The target is an endonuclease III domain-containing protein from Vulcanisaeta: MGEEALANAIKPAGMHRVRARKIIELSRVILEKYGGDLTWIRDAPLEEARRALLELPGVGEKTADVILVNLGKPTFPVDTHITRISLRLGIARSRNYREIQRAWMNTLTPDPGRYLEVHLKLIQFGRDVCKARNPRCDVCGFKDVCNYYNNIKGRAGQ

The starting minibinder has 79 residues: DEEEEEFFEEFMALLEKWDDAFEEVDDDKAFKKLIKKIIKDLKELIKENPGHPPFNTLLKLFEELFRELLDDIDDDDDQ

Structure prediction before any mutation:
């Protein structure tokens, strides 16, 4: 890897381009290795399936859980939006993936359909309301119980 | 069987086409536009696929992965 390629890979825009290439590579590997058929996951034990998916190029914990939950496994995918929301609300104390995942799974009915529904709704909420910058706390339905909002309100009252 | 082989080859050809397109894109607007095009093509393939569960599951997975990438790009642009 040349110096220019390395520099491009670590830029924010370059990270998105690397991610796009990894999605394509993942697609190619699934087609070549499994014939495009992931349905074996439905019958495999969850942790065995997760382990096999984590060995694929570019597949981390979140991507593995996205695949697993879409194939009927009761696991909750955590992304950057859900991480931010969980920390701001006070549901989680760290960015640890498993801590955040367990916090949501302990609250929700252990159902793959429910996990996927809440996952997608939280991402949309993080996109539209609990944004990374300039969150729209004024229209947020959680502001009365949100640690982040209460800390900002206390600061501003000083 | 024969339909499965045709889909496999068609999707492999699309992956190569998309990979080549990403290699030729050199600005952020064109990059984002390409991702939107890929998502649109995936939606079209889902509609045109004969409804075979393995193929539709795979296509929906990749549509979701590219949509998440697009969302992350949009979040960074807003910041």
């Amino acid at each position: 890897m040349g110096e220019e390629a390395l520099a491009n890979a670590i830029k924010p825009a370059g990270m998105h381009r690397v991610r796009a290439r990894k999605i394509i590579e993942l697609s190619r590997v699934i087609l070549e290795k499994y014939g495009g058929d992931l349905t074996w996951i439905r019958d495999a034990p969850l942790e065995e399936a997760r382990r096999a998916l984590l060995e694929l190029p570019g597949v981390g914990e979140k991507t593995a859980d996205v695949i697993l939950v879409n194939l009927g496994k009761p696991t909750f995918p955590v992304d950057t939006h859900i991480t931010r929301i969980s920390l701001r609300l006070g549901i989680a104390r760290s960015r640890n993936y498993r801590e955040i995942q367990r916090a949501w799974m302990n609250t929700l009915t252990p159902d793959p359909g429910r996990y996927l529904e809440v996952h997608l709704k939280l991402i949309q909420f993080g996109r539209d309301v609990c944004k990374a910058r300039n969150p729209r706390c004024d229209v947020c339905g959680f502001k009365d119980v949100c640690n982040y909002y209460n800390n900002i309100k206390g600061r501003a009252g000083q | 069987d024969e339909e499965e082989e045709e889909f496999f080859e068609e999707f492999m050809a699309l992956l190569e086409k998309w990979d080549d397109a990403f290699e030729e894109v050199d600005d952020d607007k064109a990059f984002k536009k390409l991702i939107k095009k890929i998502i649109k093509d995936l939606k079209e393939l889902i509609k045109e696929n004969p409804g075979h569960p393995p193929f539709n599951t795979l296509l929906k997975l990749f549509e979701e992965l590219f949509r998440e990438l697009l969302d992350d790009i949009d979040d960074d642009d807003d910041q």

The site is mostly helical. It includes the target's stretch from His16 to Leu31, which mixes basic and hydrophobic side chains, and the face bearing Lys62, Val66, Ile67 and Leu71. The binder meets it mainly with its first and third helices. All structures and outcomes here are computed, and none is measured. Each variant is compared with the parent sequence, the best design so far, and its mutations are dropped unless it becomes the new parent.

What happens with p.Phe8Tyr and p.Phe22Leu? In the binder's first helix, Phe8 rests on target Leu31, and Phe22 on target Ala20, Arg21 and Ile24. Predicted binding is about the same. Tyr8 keeps its contact, while the smaller Leu22 lets go of Ile24. Binder Trp18 and Phe66 now reach that residue, which may compensate.

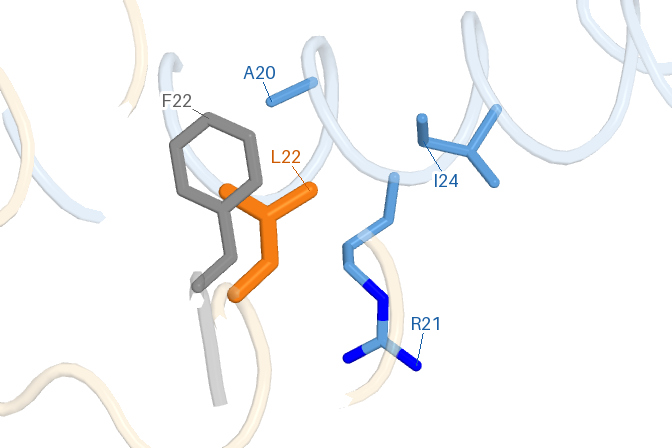
The p.Phe22Leu site with target Ala20, Arg21 and Ile24; in close-ups the old side chain is gray, the new one orange and target residues blue. Throughout, dashed lines are the polar contacts of just the one model drawn; the text counts only contacts that most of the models share.

How does the binder respond to p.Phe31Tyr and p.Glu68Gln? Its Phe31, in the second helix, lies against target His16, Arg17 and Ala20, and its Glu68, in the third, forms a salt bridge with target Lys62. The variant is predicted to bind more weakly. Tyr31 adds hydrogen bonding to the target backbone, but neutral Gln68 only grazes its surroundings. Losing the bridge with little to replace it may be the cost, though neither mutation is tested alone.

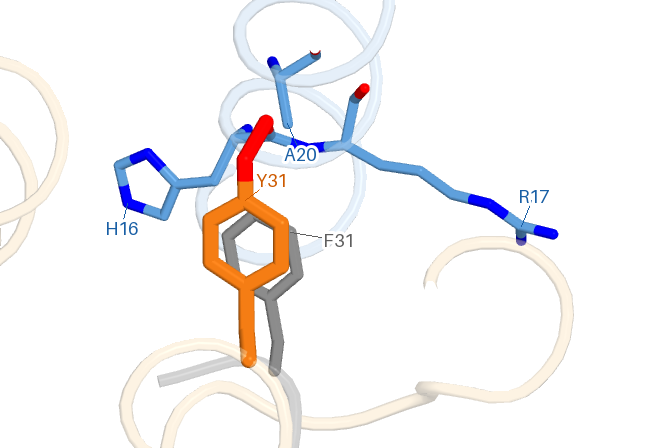
The p.Phe31Tyr site with target His16, Arg17 and Ala20.

What about p.Glu68His with p.Asp76Leu? Binder Glu68 pairs with target Lys62, and Asp76, near the end of the third helix, hydrogen-bonds to target His16. The result is a predicted loss. His68 only brushes target Arg19, Leu76 touches His16 without a hydrogen bond, and binder Asp71 loses its salt bridge to target Arg127. Removing acids probably suits this basic surface poorly.

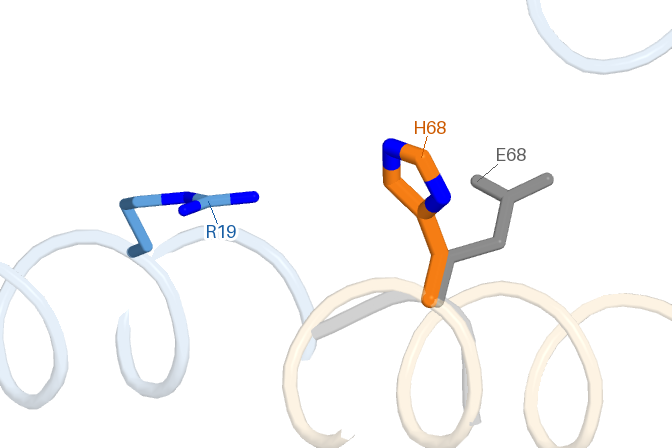
The p.Glu68His site with target Arg19, the old binder laid onto the new pose.

Where do p.Glu16Gln and p.Leu61Gly lead? Binder Glu16 hardly reaches target Arg28, while Leu61, in the third helix, sits on target Ile67. The prediction changes little. Gln16 stays marginal and Gly61 makes almost no contact. Nearby, binder Leu58 and Leu65 pick up target Leu38 and Val66, respectively, perhaps offsetting the missing side chain.

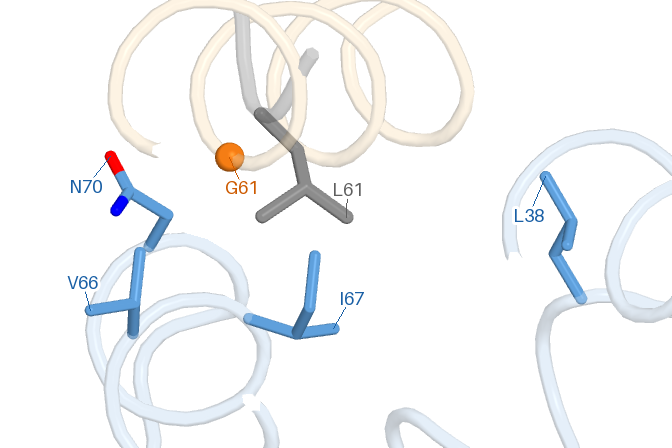
The p.Leu61Gly site with target Leu38, Val66, Ile67 and Asn70.

How do p.Met12Val and p.Leu58Phe fare? Binder Met12 touches target Leu31, and Leu58 nestles against target Ile30, Leu31 and Gly36. Predicted binding holds level. The shorter Val12 nearly loses Leu31, while Phe58 keeps Ile30 and Leu31 and trades Gly36 for Ser27. This hydrophobic patch seems to have room for a ring.

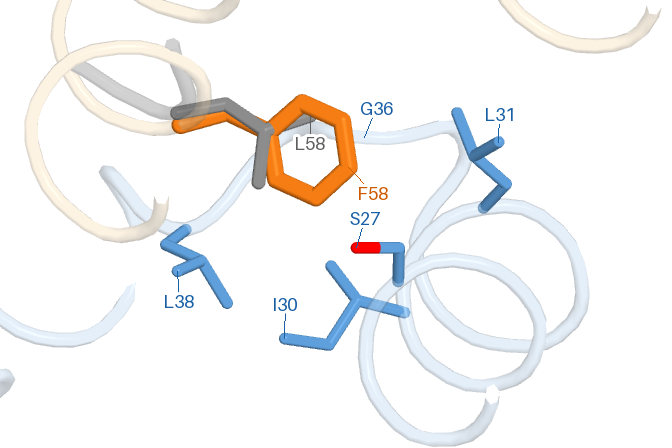
The p.Leu58Phe site with target Ser27, Ile30, Leu31, Gly36 and Leu38.

What follows from p.Leu15Tyr and p.Asp27Trp? Binder Leu15 lies against target Ser27 and Arg28, and Asp27, in the loop after the first helix, has a backbone hydrogen bond with target Arg17. This variant is predicted to bind far more weakly. It has no reliable modelled placement, so its contacts are unknown. Tyrosine may crowd the target helix, or tryptophan may disturb the loop.

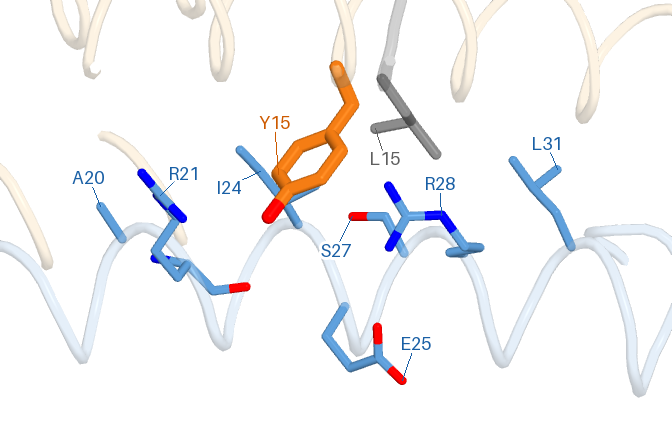
The p.Leu15Tyr site, with the variant laid onto the earlier design's pose, near target Ile24, Ser27 and Arg28.

What do p.Pro54Lys and p.Thr57Glu do? Near the start of the binder's third helix, Pro54 touches target Asp37 and Thr39, and Thr57 touches target Leu71. The pair is predicted to strengthen binding, and the variant becomes the parent sequence. Lys54 lies against target Gly36 and Asp37. Glu57 keeps Leu71, adds target Leu38 and forms a salt bridge with target Arg42. Both longer side chains plausibly help, each near an opposite charge, but their shares cannot be separated.

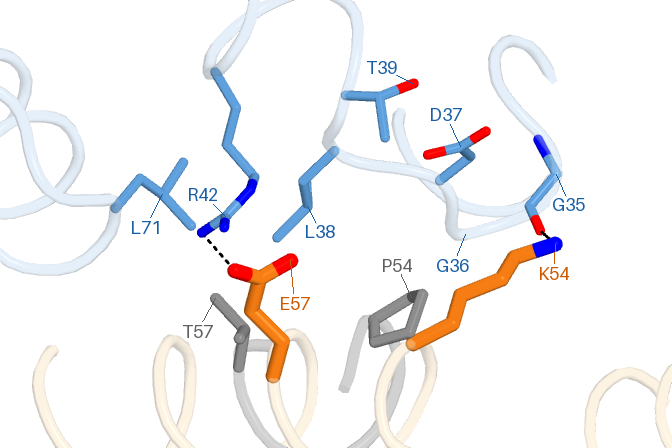
The p.Pro54Lys and p.Thr57Glu sites with target Gly36, Asp37, Leu38, Arg42 and Leu71.

What comes of p.Phe8Gln and p.Asp75Glu? In this parent, binder Phe8 touches target Leu31 and Glu32, while Asp75 hydrogen-bonds to target His81 and pairs with target Arg127. There is no clear predicted change. Gln8 hydrogen-bonds to the backbone of target Gly35, and Glu75 keeps His81 but switches its salt bridge to target Arg84. Both appear to exchange contacts for others of similar worth.

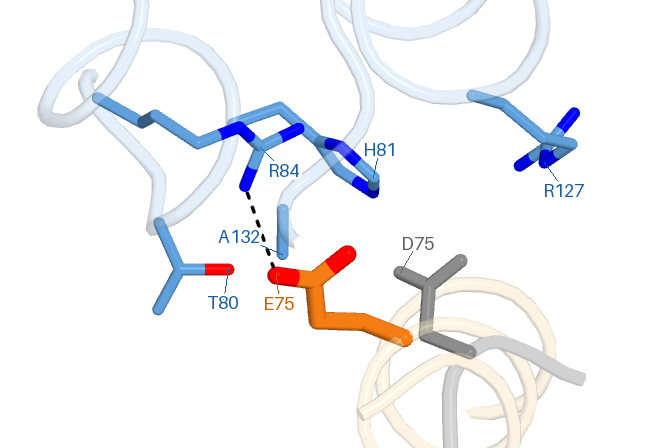
The p.Asp75Glu site with target His81, Arg84 and Arg127.

And p.Leu58Ile with p.Leu69Pro? In the binder's third helix, Leu58 meets target Ile30, Leu31, Gly36 and Leu38, and Leu69 meets target His16, Arg19, Ala20 and Ile23. A large predicted loss follows, with no dependable bound arrangement. Proline is the likelier cause, since it lacks the backbone hydrogen needed within a helix, but the branched Ile58 could also contribute.

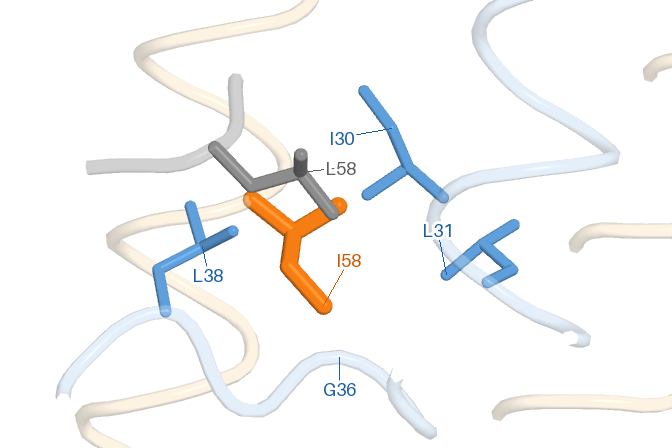
The p.Leu58Ile site with target Ile30, Leu31, Gly36 and Leu38.

How do p.Phe31Trp and p.Glu57Tyr compare? Binder Phe31 contacts target His16, Arg17 and Ala20, while Glu57 touches target Leu38 and Leu71 and pairs with Arg42. Predicted binding is much as before. Trp31 keeps the same partners. Tyr57 gives up the salt bridge but lies against target Leu38, Thr39, Arg42 and Leu71, so broader packing may stand in for charge.

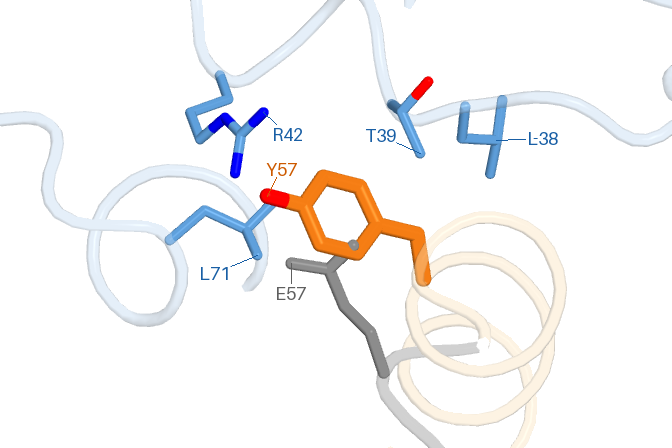
The p.Glu57Tyr site with target Leu38, Thr39, Arg42 and Leu71.

What does p.Glu68Trp do alone? Binder Glu68 pairs with target Lys62 and touches target Val66. The prediction is essentially unchanged. Trp68 spreads across target Lys62, Val66, Pro77 and His119. The salt bridge therefore looks replaceable when a large ring supplies contact that glutamine and histidine do not.

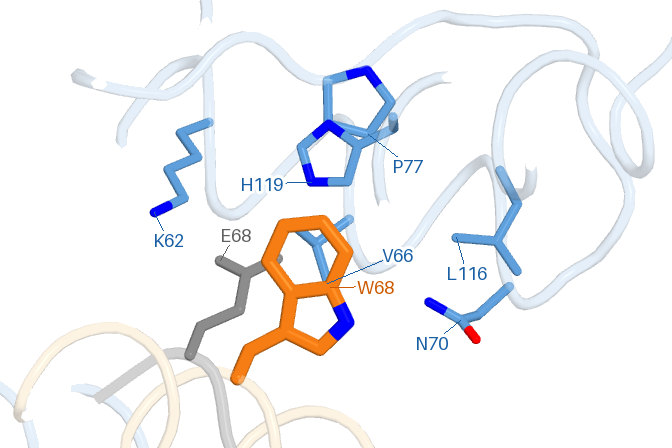
The p.Glu68Trp site with target Lys62, Val66, Pro77 and His119.

What is the effect of p.Glu64Lys? In the parent sequence, this third-helix glutamate only skims target Asn70. The variant is predicted to bind about as tightly. Lys64 settles against Asn70 without other contacts shifting, so reversing the charge seems to achieve little by itself.

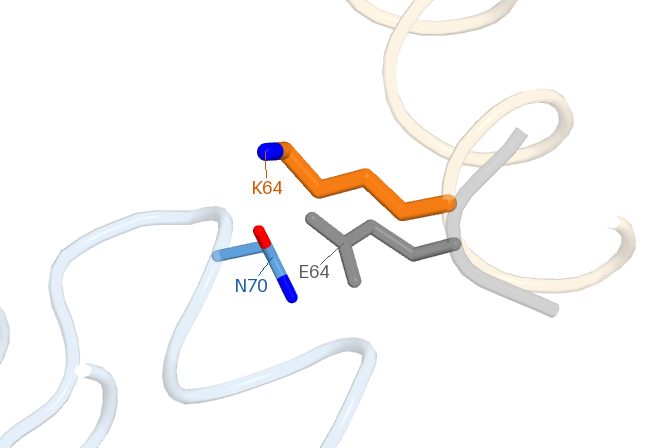
The p.Glu64Lys site with target Asn70.

And of p.Glu64Arg? Again binder Glu64 starts in faint contact with target Asn70. This variant is predicted to bind more tightly and becomes the parent sequence. Arg64 reaches target Val66, Asn70 and Leu120, while binder Leu61 and Leu65 gain target Leu38 and Ile67, respectively. Since lysine carries the same charge, arginine's reach and broad, flat tip are the likelier explanation.

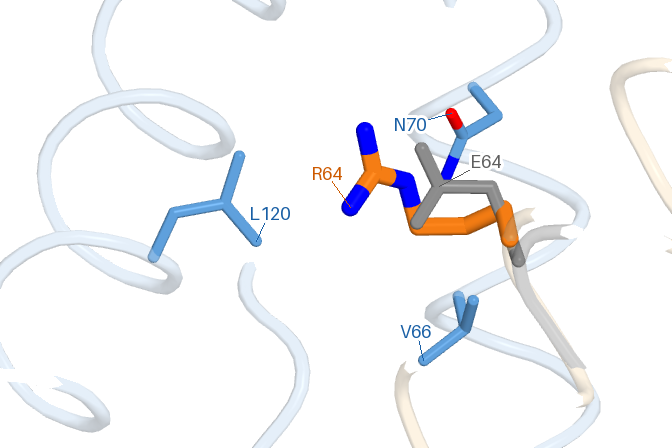
The p.Glu64Arg site with target Val66, Asn70 and Leu120.

What happens with p.Phe31Val and p.Ile73Val? Binder Phe31 lies against target His16, Arg17 and Ala20, and Ile73, late in the third helix, also touches His16. The outcome is a predicted gain, and both mutations enter the parent sequence. Each valine touches just His16, while binder Phe22 gains packing on target Arg17 and Arg21, and binder Phe66 on target Ala20. Smaller side chains may let these rings settle closer, though neither mutation can be credited alone.

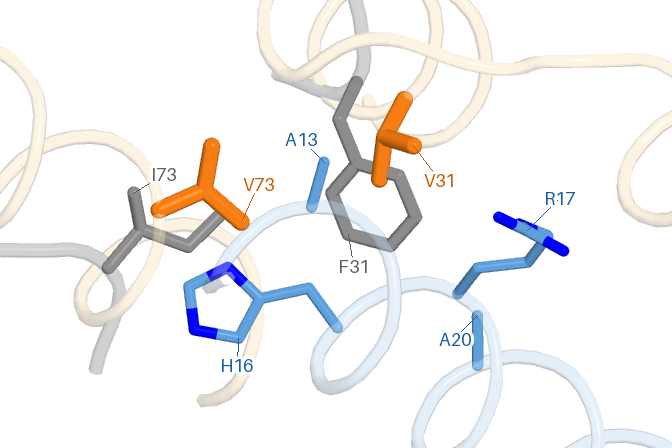
The p.Phe31Val and p.Ile73Val sites with target Ala13, His16, Arg17 and Ala20.

How about p.Glu16Asn and p.Glu68Leu? Binder Glu16 is at the fringe of target Arg28. Binder Glu68, though close to the like-charged target Asp79, pairs with target Lys62, touches Val66 and hydrogen-bonds to His119. Together the mutations are predicted to weaken binding greatly. Asn16 gains a hydrogen bond to Arg28, but Leu68 keeps only Val66, and binder Leu61, Arg64 and Leu65 all lose contacts. Leucine probably offers neither glutamate's polar bonds nor tryptophan's breadth, although Asn16 may share the blame.

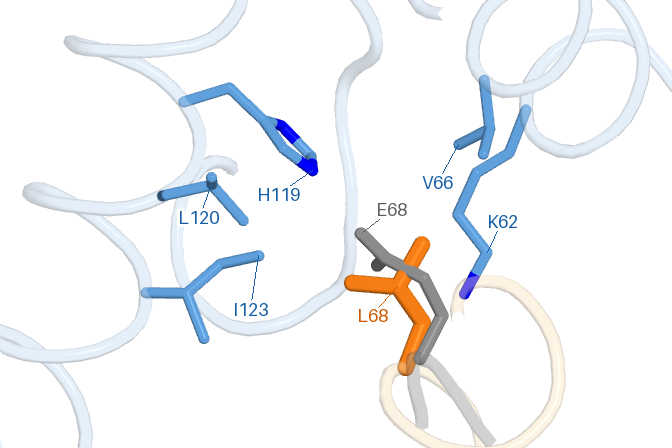
The p.Glu68Leu site with target Lys62, Val66 and His119.

Where do p.Asp26Glu and p.Asp75Glu leave the design? The binder's loop residue Asp26 has no stable target contact, and its Asp75 touches target His81. Predicted binding stays similar. Glu26 just brushes target Arg17, while Glu75 hydrogen-bonds to target Thr80 and His81 and pairs with Arg84. The contacts do not explain why these added bonds bring no benefit.

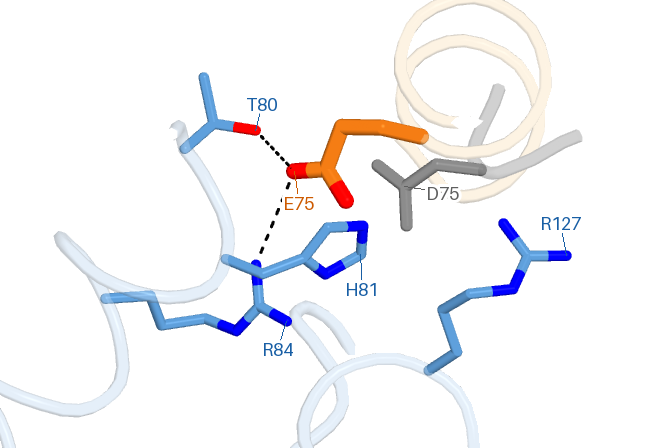
The p.Asp75Glu site with target Thr80, His81, Arg84 and Arg127.

What results from p.Phe8Lys and p.Phe62Ile? Binder Phe8 touches target Leu31, and Phe62, in the third helix, covers target Leu26, Ser27 and Ile30. The predicted difference is negligible. Lys8 still reaches Leu31, presumably with its hydrocarbon stem. Ile62 keeps only Ser27, and it is unclear why the lost packing costs so little.

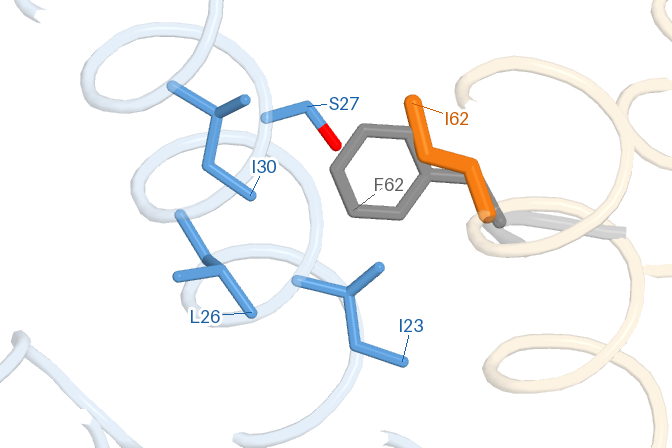
The p.Phe62Ile site with target Ile23, Leu26, Ser27 and Ile30.

The best design overall carries p.Phe31Val, p.Pro54Lys, p.Thr57Glu, p.Glu64Arg and p.Ile73Val, and is predicted to bind far more tightly than the start: DEEEEEFFEEFMALLEKWDDAFEEVDDDKAVKKLIKKIIKDLKELIKENPGHPKFNELLKLFERLFRELLDDVDDDDDQ

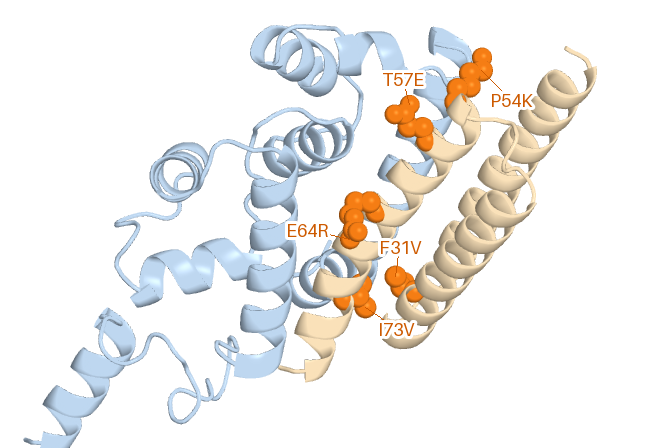
The whole final complex, with the target pale blue, the binder pale orange and side chains that differ from the start as orange spheres.

What, then, does this target want? The predictions favor a hydrophobic center, with binder Leu15, Phe22, Leu58, Leu65, Phe66 and Leu69 covering the target helix from Ala20 to Leu31. Around it they favor acids facing basic residues: binder Asp19 and Glu23 at target Arg21, Asp72 at Arg19, and Asp71 and Asp74 at Arg127. Most of these roles are inferred from contacts alone.

The predicted gains come from arginine at binder position 64, lysine and glutamate together at 54 and 57, and valines together at 31 and 73. Position 68 appears to need either glutamate's polar bonds or tryptophan's broad surface. Position 8 accepts varied chemistry, and 22, 61 and 62 tolerate smaller side chains in the pairs tried.

The predictions argue against glutamine, histidine or leucine at binder position 68, proline at 69, and the combination of bulky aromatics at 15 and 27. Each of these warnings rests on paired mutations, so the blame remains uncertain.